User: What surface does this minibinder cover on its target, a DUF1858 domain-containing protein from Aquificaceae?

Target: MTTIKITDDILLKELFELFPEARDILKEHGYSKIVELDIEDVVVDKLSLKGFLRLAGVGEEEFGSVVREIQSLYNKKLEEL

Starting binder: QKIEEEEEREAIIIQIFTFFMRIFGEIVADALARENKESEEEVEKSVVKIYKKLASKLFKAIEKLLQ

Co-folded model of the target and the binder:
Amino acid sequence: MTTIKITDDILLKELFELFPEARDILKEHGYSKIVELDIEDVVVDKLSLKGFLRLAGVGEEEFGSVVREIQSLYNKKLEEL
Amino acid sequence: QKIEEEEEREAIIIQIFTFFMRIFGEIVADALARENKESEEEVEKSVVKIYKKLASKLFKAIEKLLQ
């Protein structure tokens, strides 16, 4: 049972490899636009989580809240294994 | 009428263009933050490659709107 700390400077590709359900979380914050424009393959290995949150209009004071939500759900998934 | 439809289409195109430029800006900012161990030549190559891929996708998205 090994957990990895998710920080806001993680690349989206790395985040989705670690915790695929994070993609659905980010869709609530506008990631669906990236999918609809067919640019996901250009974006995921170049853009960090914080870069995406800035693009989504999430205030920097709220970055920690989003990261903690993702970390909590990732930890919970690992506990269920 | 016809003028209103053209203005709405232009607004959508501007929104897509603006979104692509913001994406490009954030990707460049992330790349610059990570550049400490890369040569200037490799950073320049990476940025040009990203620009070309995004530009191609942008033109395809605009093309679909004009169909």

Advisor: It covers a hydrophobic patch around target Ile34, Leu37, Ile39, Val42 and Leu55, bordered by Asp38, Asp41, Arg54 and the loop from Lys46 to Ser48. Both binder helices touch this surface. All structures and binding effects here are predictions, not laboratory measurements.

User: How does D30W/S46D/K53V fare?

Advisor: It is expected to hurt, and no reliable pose emerges. Binder Asp30 hydrogen-bonds to target Ser48, Ser46 grazes target Lys46, and Lys53 rests on target Val42. Tryptophan cannot mimic aspartate's bonding, a plausible but unisolated cause.

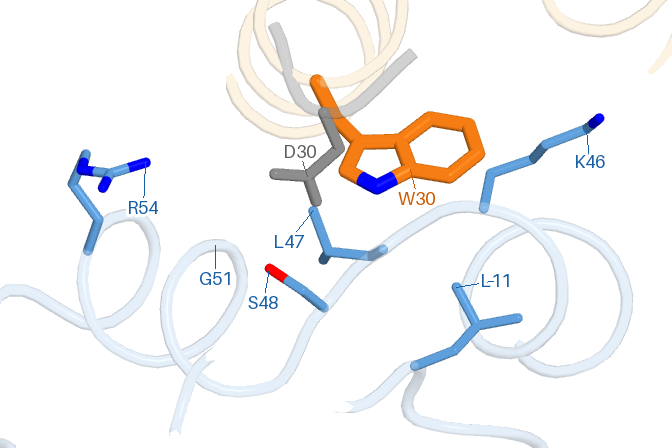
D30W near target Lys46, Leu47 and Ser48, with the old side chain gray, the new one orange and target residues blue. Only one of the repeated predictions is pictured each time, with dashes for its possible hydrogen bonds; the text follows the consensus of the predictions, so the two can differ.

User: And I23V/E26K/K53E?

Advisor: No real difference is expected, so the start remains the incumbent. Binder Val23 keeps target Leu55 and adds Ile39, while Glu53 still touches target Val42. Binder Lys26 packs against target Arg54 and Leu55 but lacks glutamate's salt bridge, and binder Arg34 loses its bond to target Asp9's backbone. Gains may offset losses.

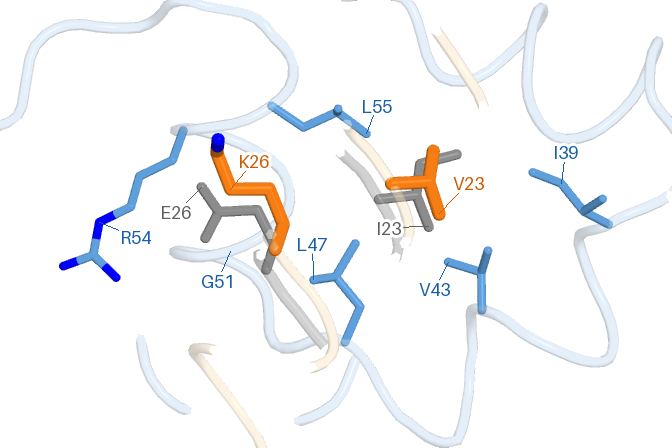
E26K and I23V beside target Ile39, Arg54 and Leu55.

User: What about I3N/A29R/V43L?

Advisor: This candidate is expected to help and becomes the incumbent. Binder Arg29 reaches target Arg54, which alanine did not, while binder positions 3 and 43 have no lasting target contact. The added packing brings like charges together, so the contacts do not clearly explain the gain.

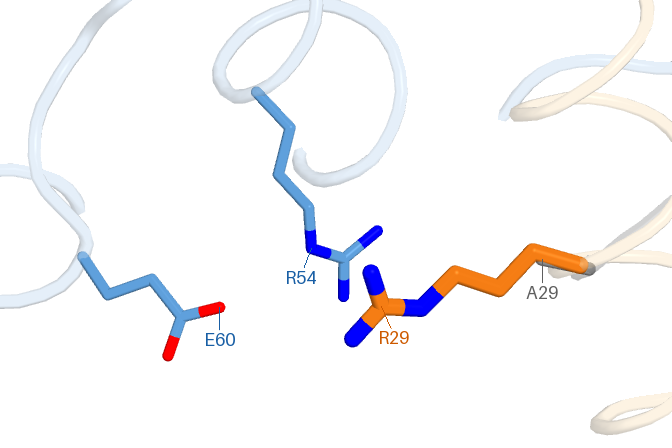
A29R near target Arg54 and Glu60.

User: What does E26D do?

Advisor: It is expected to hurt badly, leaving the pose uncertain. Glu26, on the binder's first helix, packs against target Arg54 and forms a salt bridge with it. Aspartate keeps the charge but is a carbon shorter and less favorable in helices, so reach or helix stability may matter.

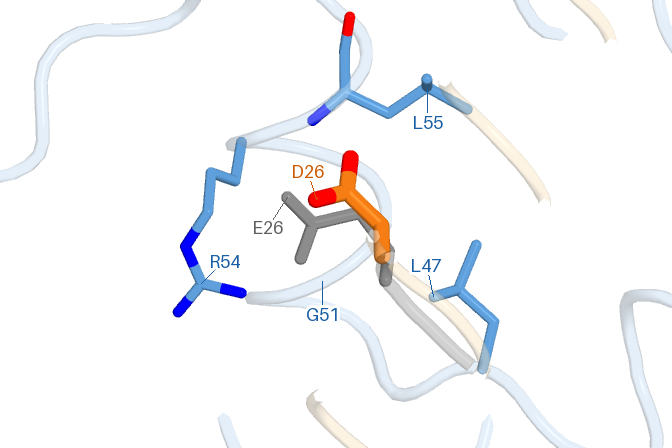
E26D near target Gly51, Arg54 and Leu55.

User: And E26K/R34Q/L54N?

Advisor: Expect these to hurt severely, with no dependable pose. They alter binder Glu26's bridge to target Arg54, Arg34's bond to target Lys46's backbone, and Leu54's packing on target Val42. E26K was tolerated in another combination, so polar asparagine against a hydrophobic patch is a reasonable suspect.

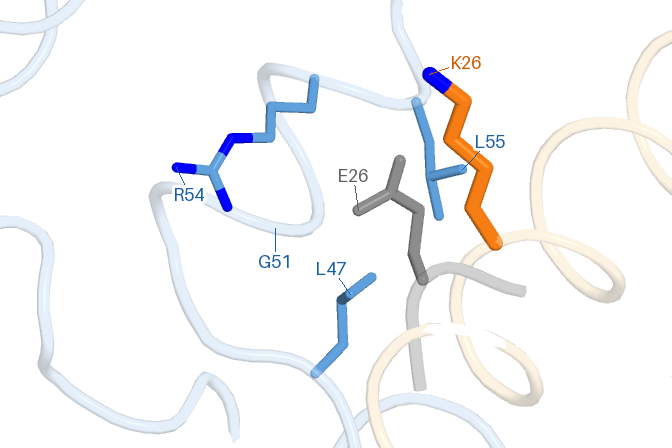
E26K near target Leu47, Arg54 and Leu55.

User: How about F20L/I23P/R34L?

Advisor: The set is expected to hurt greatly, and placement becomes unreliable. In the incumbent, Phe20 covers target Leu37 and Ile39, Ile23 meets target Leu55, and Arg34 bonds to the target's backbone. Proline probably disrupts the first helix, though the other changes may contribute.

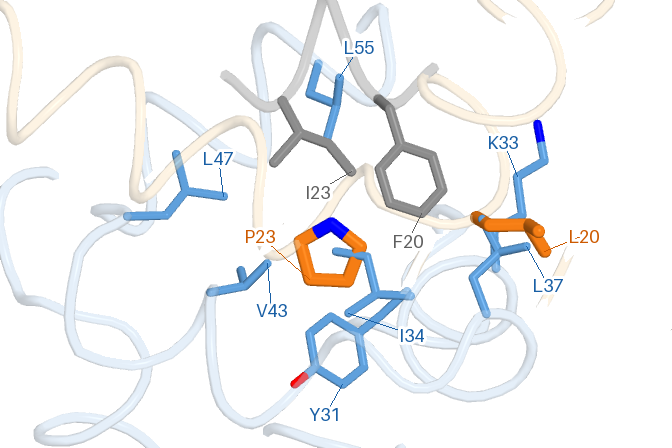
F20L and I23P, overlaid on the earlier pose, near target Ile34, Leu37 and Leu55.

User: What happens with E26H?

Advisor: Histidine is expected to hurt. It packs against target Arg54 and Leu55, but this mostly neutral ring forms no salt bridge, which may account for the decline.

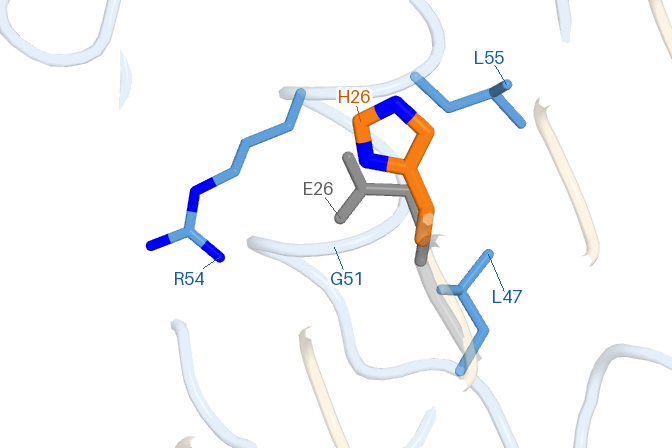
E26H beside target Arg54 and Leu55.

User: And I23A?

Advisor: This change is expected to help, giving a new incumbent. Binder Ala23 touches target Leu55 just as isoleucine did. The contacts do not reveal why it wins, but a small, helix-favoring residue may let the first helix settle more comfortably.

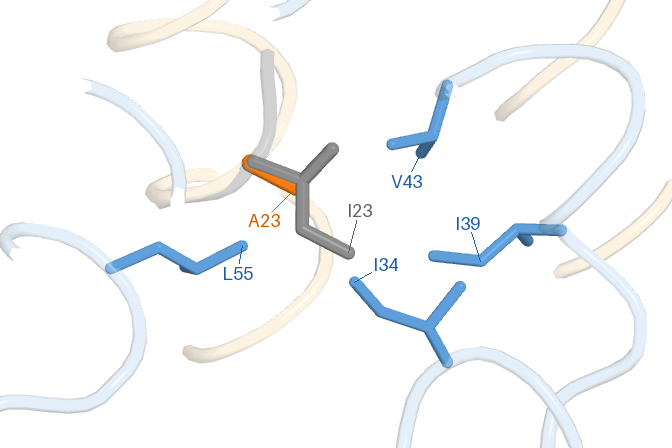
I23A near target Ile34, Ile39 and Leu55.

User: What about I50A?

Advisor: Predicted binding stays about level, and the incumbent stands. On the binder's second helix, alanine still meets target Lys46, suggesting that isoleucine's extra bulk adds little.

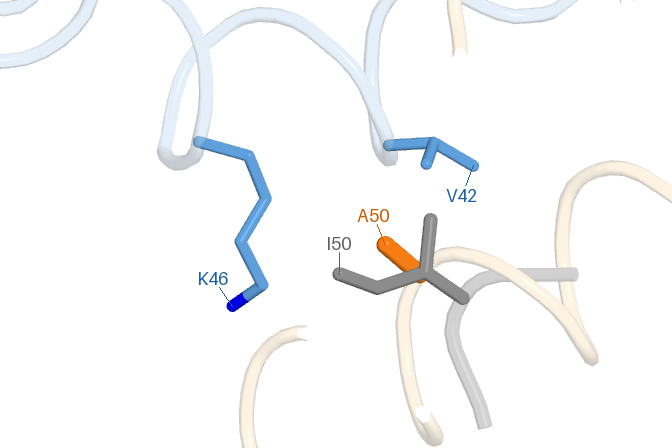
I50A near target Val42 and Lys46.

User: How does E26T/D30R/K57R do?

Advisor: It is expected to hurt heavily, yielding no trustworthy pose. In this incumbent, Glu26 and Asp30 both form salt bridges with target Arg54, and Lys57 pairs with target Asp38 and Asp41. Removing those binder acids and adding a positive charge near target Arg54 could be responsible.

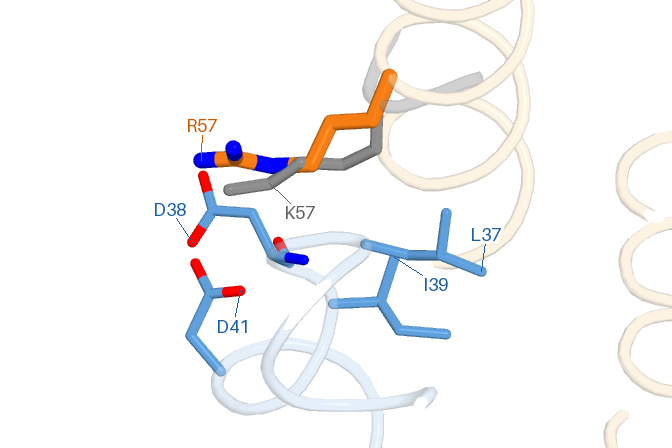
K57R, overlaid on the earlier pose, near target Asp38, Ile39 and Asp41.

User: And I27S?

Advisor: This single change is expected to hurt sharply. Binder Ile27 packs against target Lys46 and Leu47, whereas serine only brushes target Leu55 as the binder adopts another pose. A sizeable hydrophobic side chain here appears to hold the first helix in place.

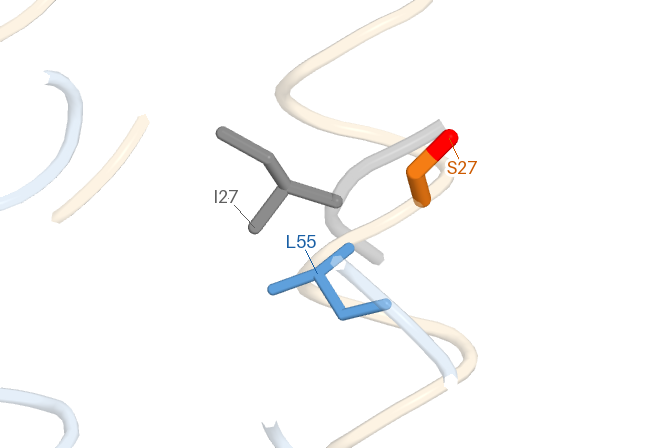
I27S near target Leu55, with the old binder overlaid on the new pose.

User: What does K53F do?

Advisor: Phenylalanine is expected to hurt. It keeps target Val42 and adds Ile39, but binder Leu54 loses target Val42, and binder Lys57 loses its bond to target Asp38's backbone and its bridge to Asp41. The ring seems to gain contact at its neighbors' expense.

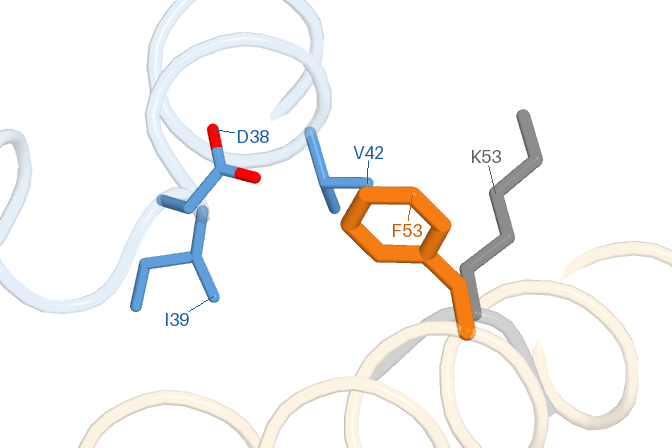
K53F beside target Asp38, Ile39 and Val42.

User: And K57R alone?

Advisor: The expected effect is neutral, so the incumbent stays. Like lysine, arginine bridges to target Asp38 and Asp41, bonds to Asp38's backbone and lies against Ile39. Either long, positive side chain seems to suit this acidic edge.

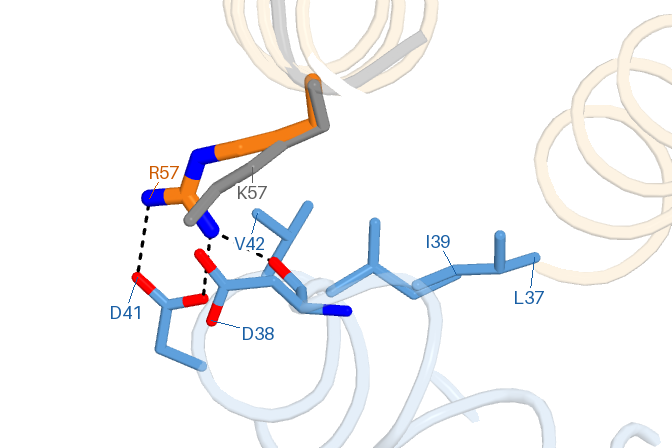
K57R beside target Asp38, Ile39 and Asp41.

User: What about F20M/K57R/L65V?

Advisor: Together they are expected to help, and this becomes the incumbent. Binder Met20 covers target Leu37 and Ile39 as phenylalanine did. Binder Arg57 keeps the bridge to target Asp41 and the bond to Asp38's backbone, but not the Asp38 bridge. Binder position 65 has no persistent target contact. Since K57R alone was neutral, flexible methionine may fit better, but nothing isolates it.

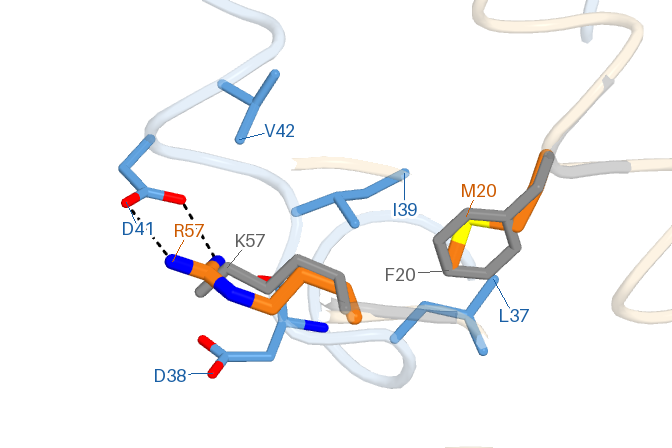
K57R and F20M near target Leu37, Asp38, Ile39 and Asp41.

User: How does R22W/D30N/L54V fare?

Advisor: It is expected to hurt considerably, and no convincing pose remains. Binder Arg22 bonds to the backbone of target Arg54 and Leu55, which tryptophan is unlikely to reproduce. Asparagine removes the charge facing target Ser48, and valine shortens the side chain against target Ile39 and Val42. Any of these could matter.

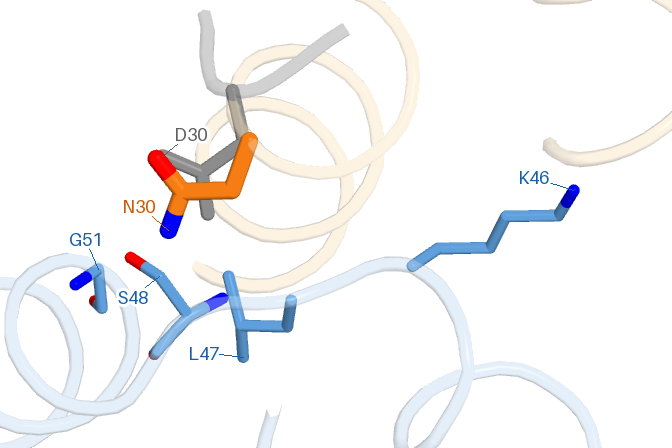
D30N, overlaid on the earlier pose, near target Lys46, Leu47 and Ser48.

User: And R22K/E26P/A61V?

Advisor: These are expected to hurt a great deal, leaving placement unresolved. Proline removes the bridge to target Arg54 and probably distorts the first helix. Lysine may not match binder Arg22's backbone bonding, and valine adds bulk where binder Ala61 skims target Leu37.

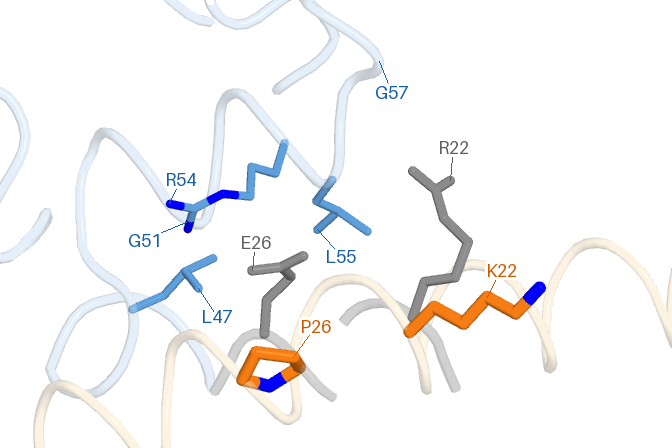
E26P and R22K, overlaid on the earlier pose, near target Gly51, Arg54 and Leu55.

User: What about F19K/E26V/R57K?

Advisor: This too is expected to hurt badly, with no credible pose. Binder Phe19 nestles among target Lys33, Ile34, Leu37 and Leu55, a mostly hydrophobic spot ill suited to lysine's charge. Valine cannot bridge to target Arg54. R57K restores a previously tolerated residue, making it the least likely cause.

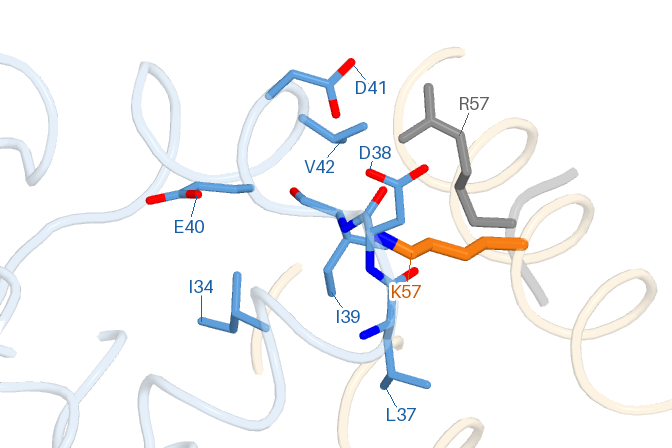
R57K, overlaid on the earlier pose, near target Asp38, Ile39 and Asp41.

User: Which design is best overall?

Advisor: The one carrying I3N/F20M/I23A/A29R/V43L/K57R/L65V. It has a confident modelled interface and is predicted to bind far better than the start.

Final binder: QKNEEEEEREAIIIQIFTFMMRAFGEIVRDALARENKESEEELEKSVVKIYKKLASRLFKAIEKVLQ

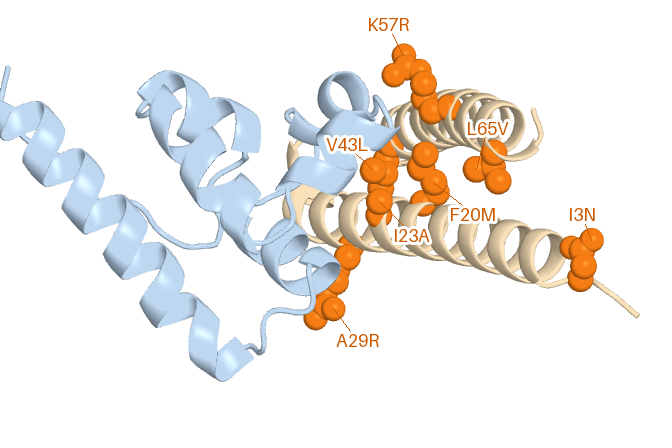
The final complex, with the target pale blue, the binder pale orange and side chains that differ from the start as orange spheres.

User: What does this target want from a binder?

Advisor: The predictions favor hydrophobic side chains over the central patch: binder Phe19 and Met20 against target Leu37, Ile27 against target Lys46 and Leu47, and Leu54 against target Ile39 and Val42. Small Ala23 suits the spot beside target Leu55.

Around the edge, they favor binder Glu26 opposite target Arg54, Asp30 at target Ser48, Arg22 bonding to the target's backbone, and lysine or arginine at binder position 57 facing target Asp38 and Asp41. Binder position 50 tolerates trimming.

Single changes argue against serine at binder position 27, aspartate or histidine at 26, and phenylalanine at 53. Less directly, the combined changes warn against proline in the first helix, polar replacements for Phe19 or Leu54, and giving up Asp30.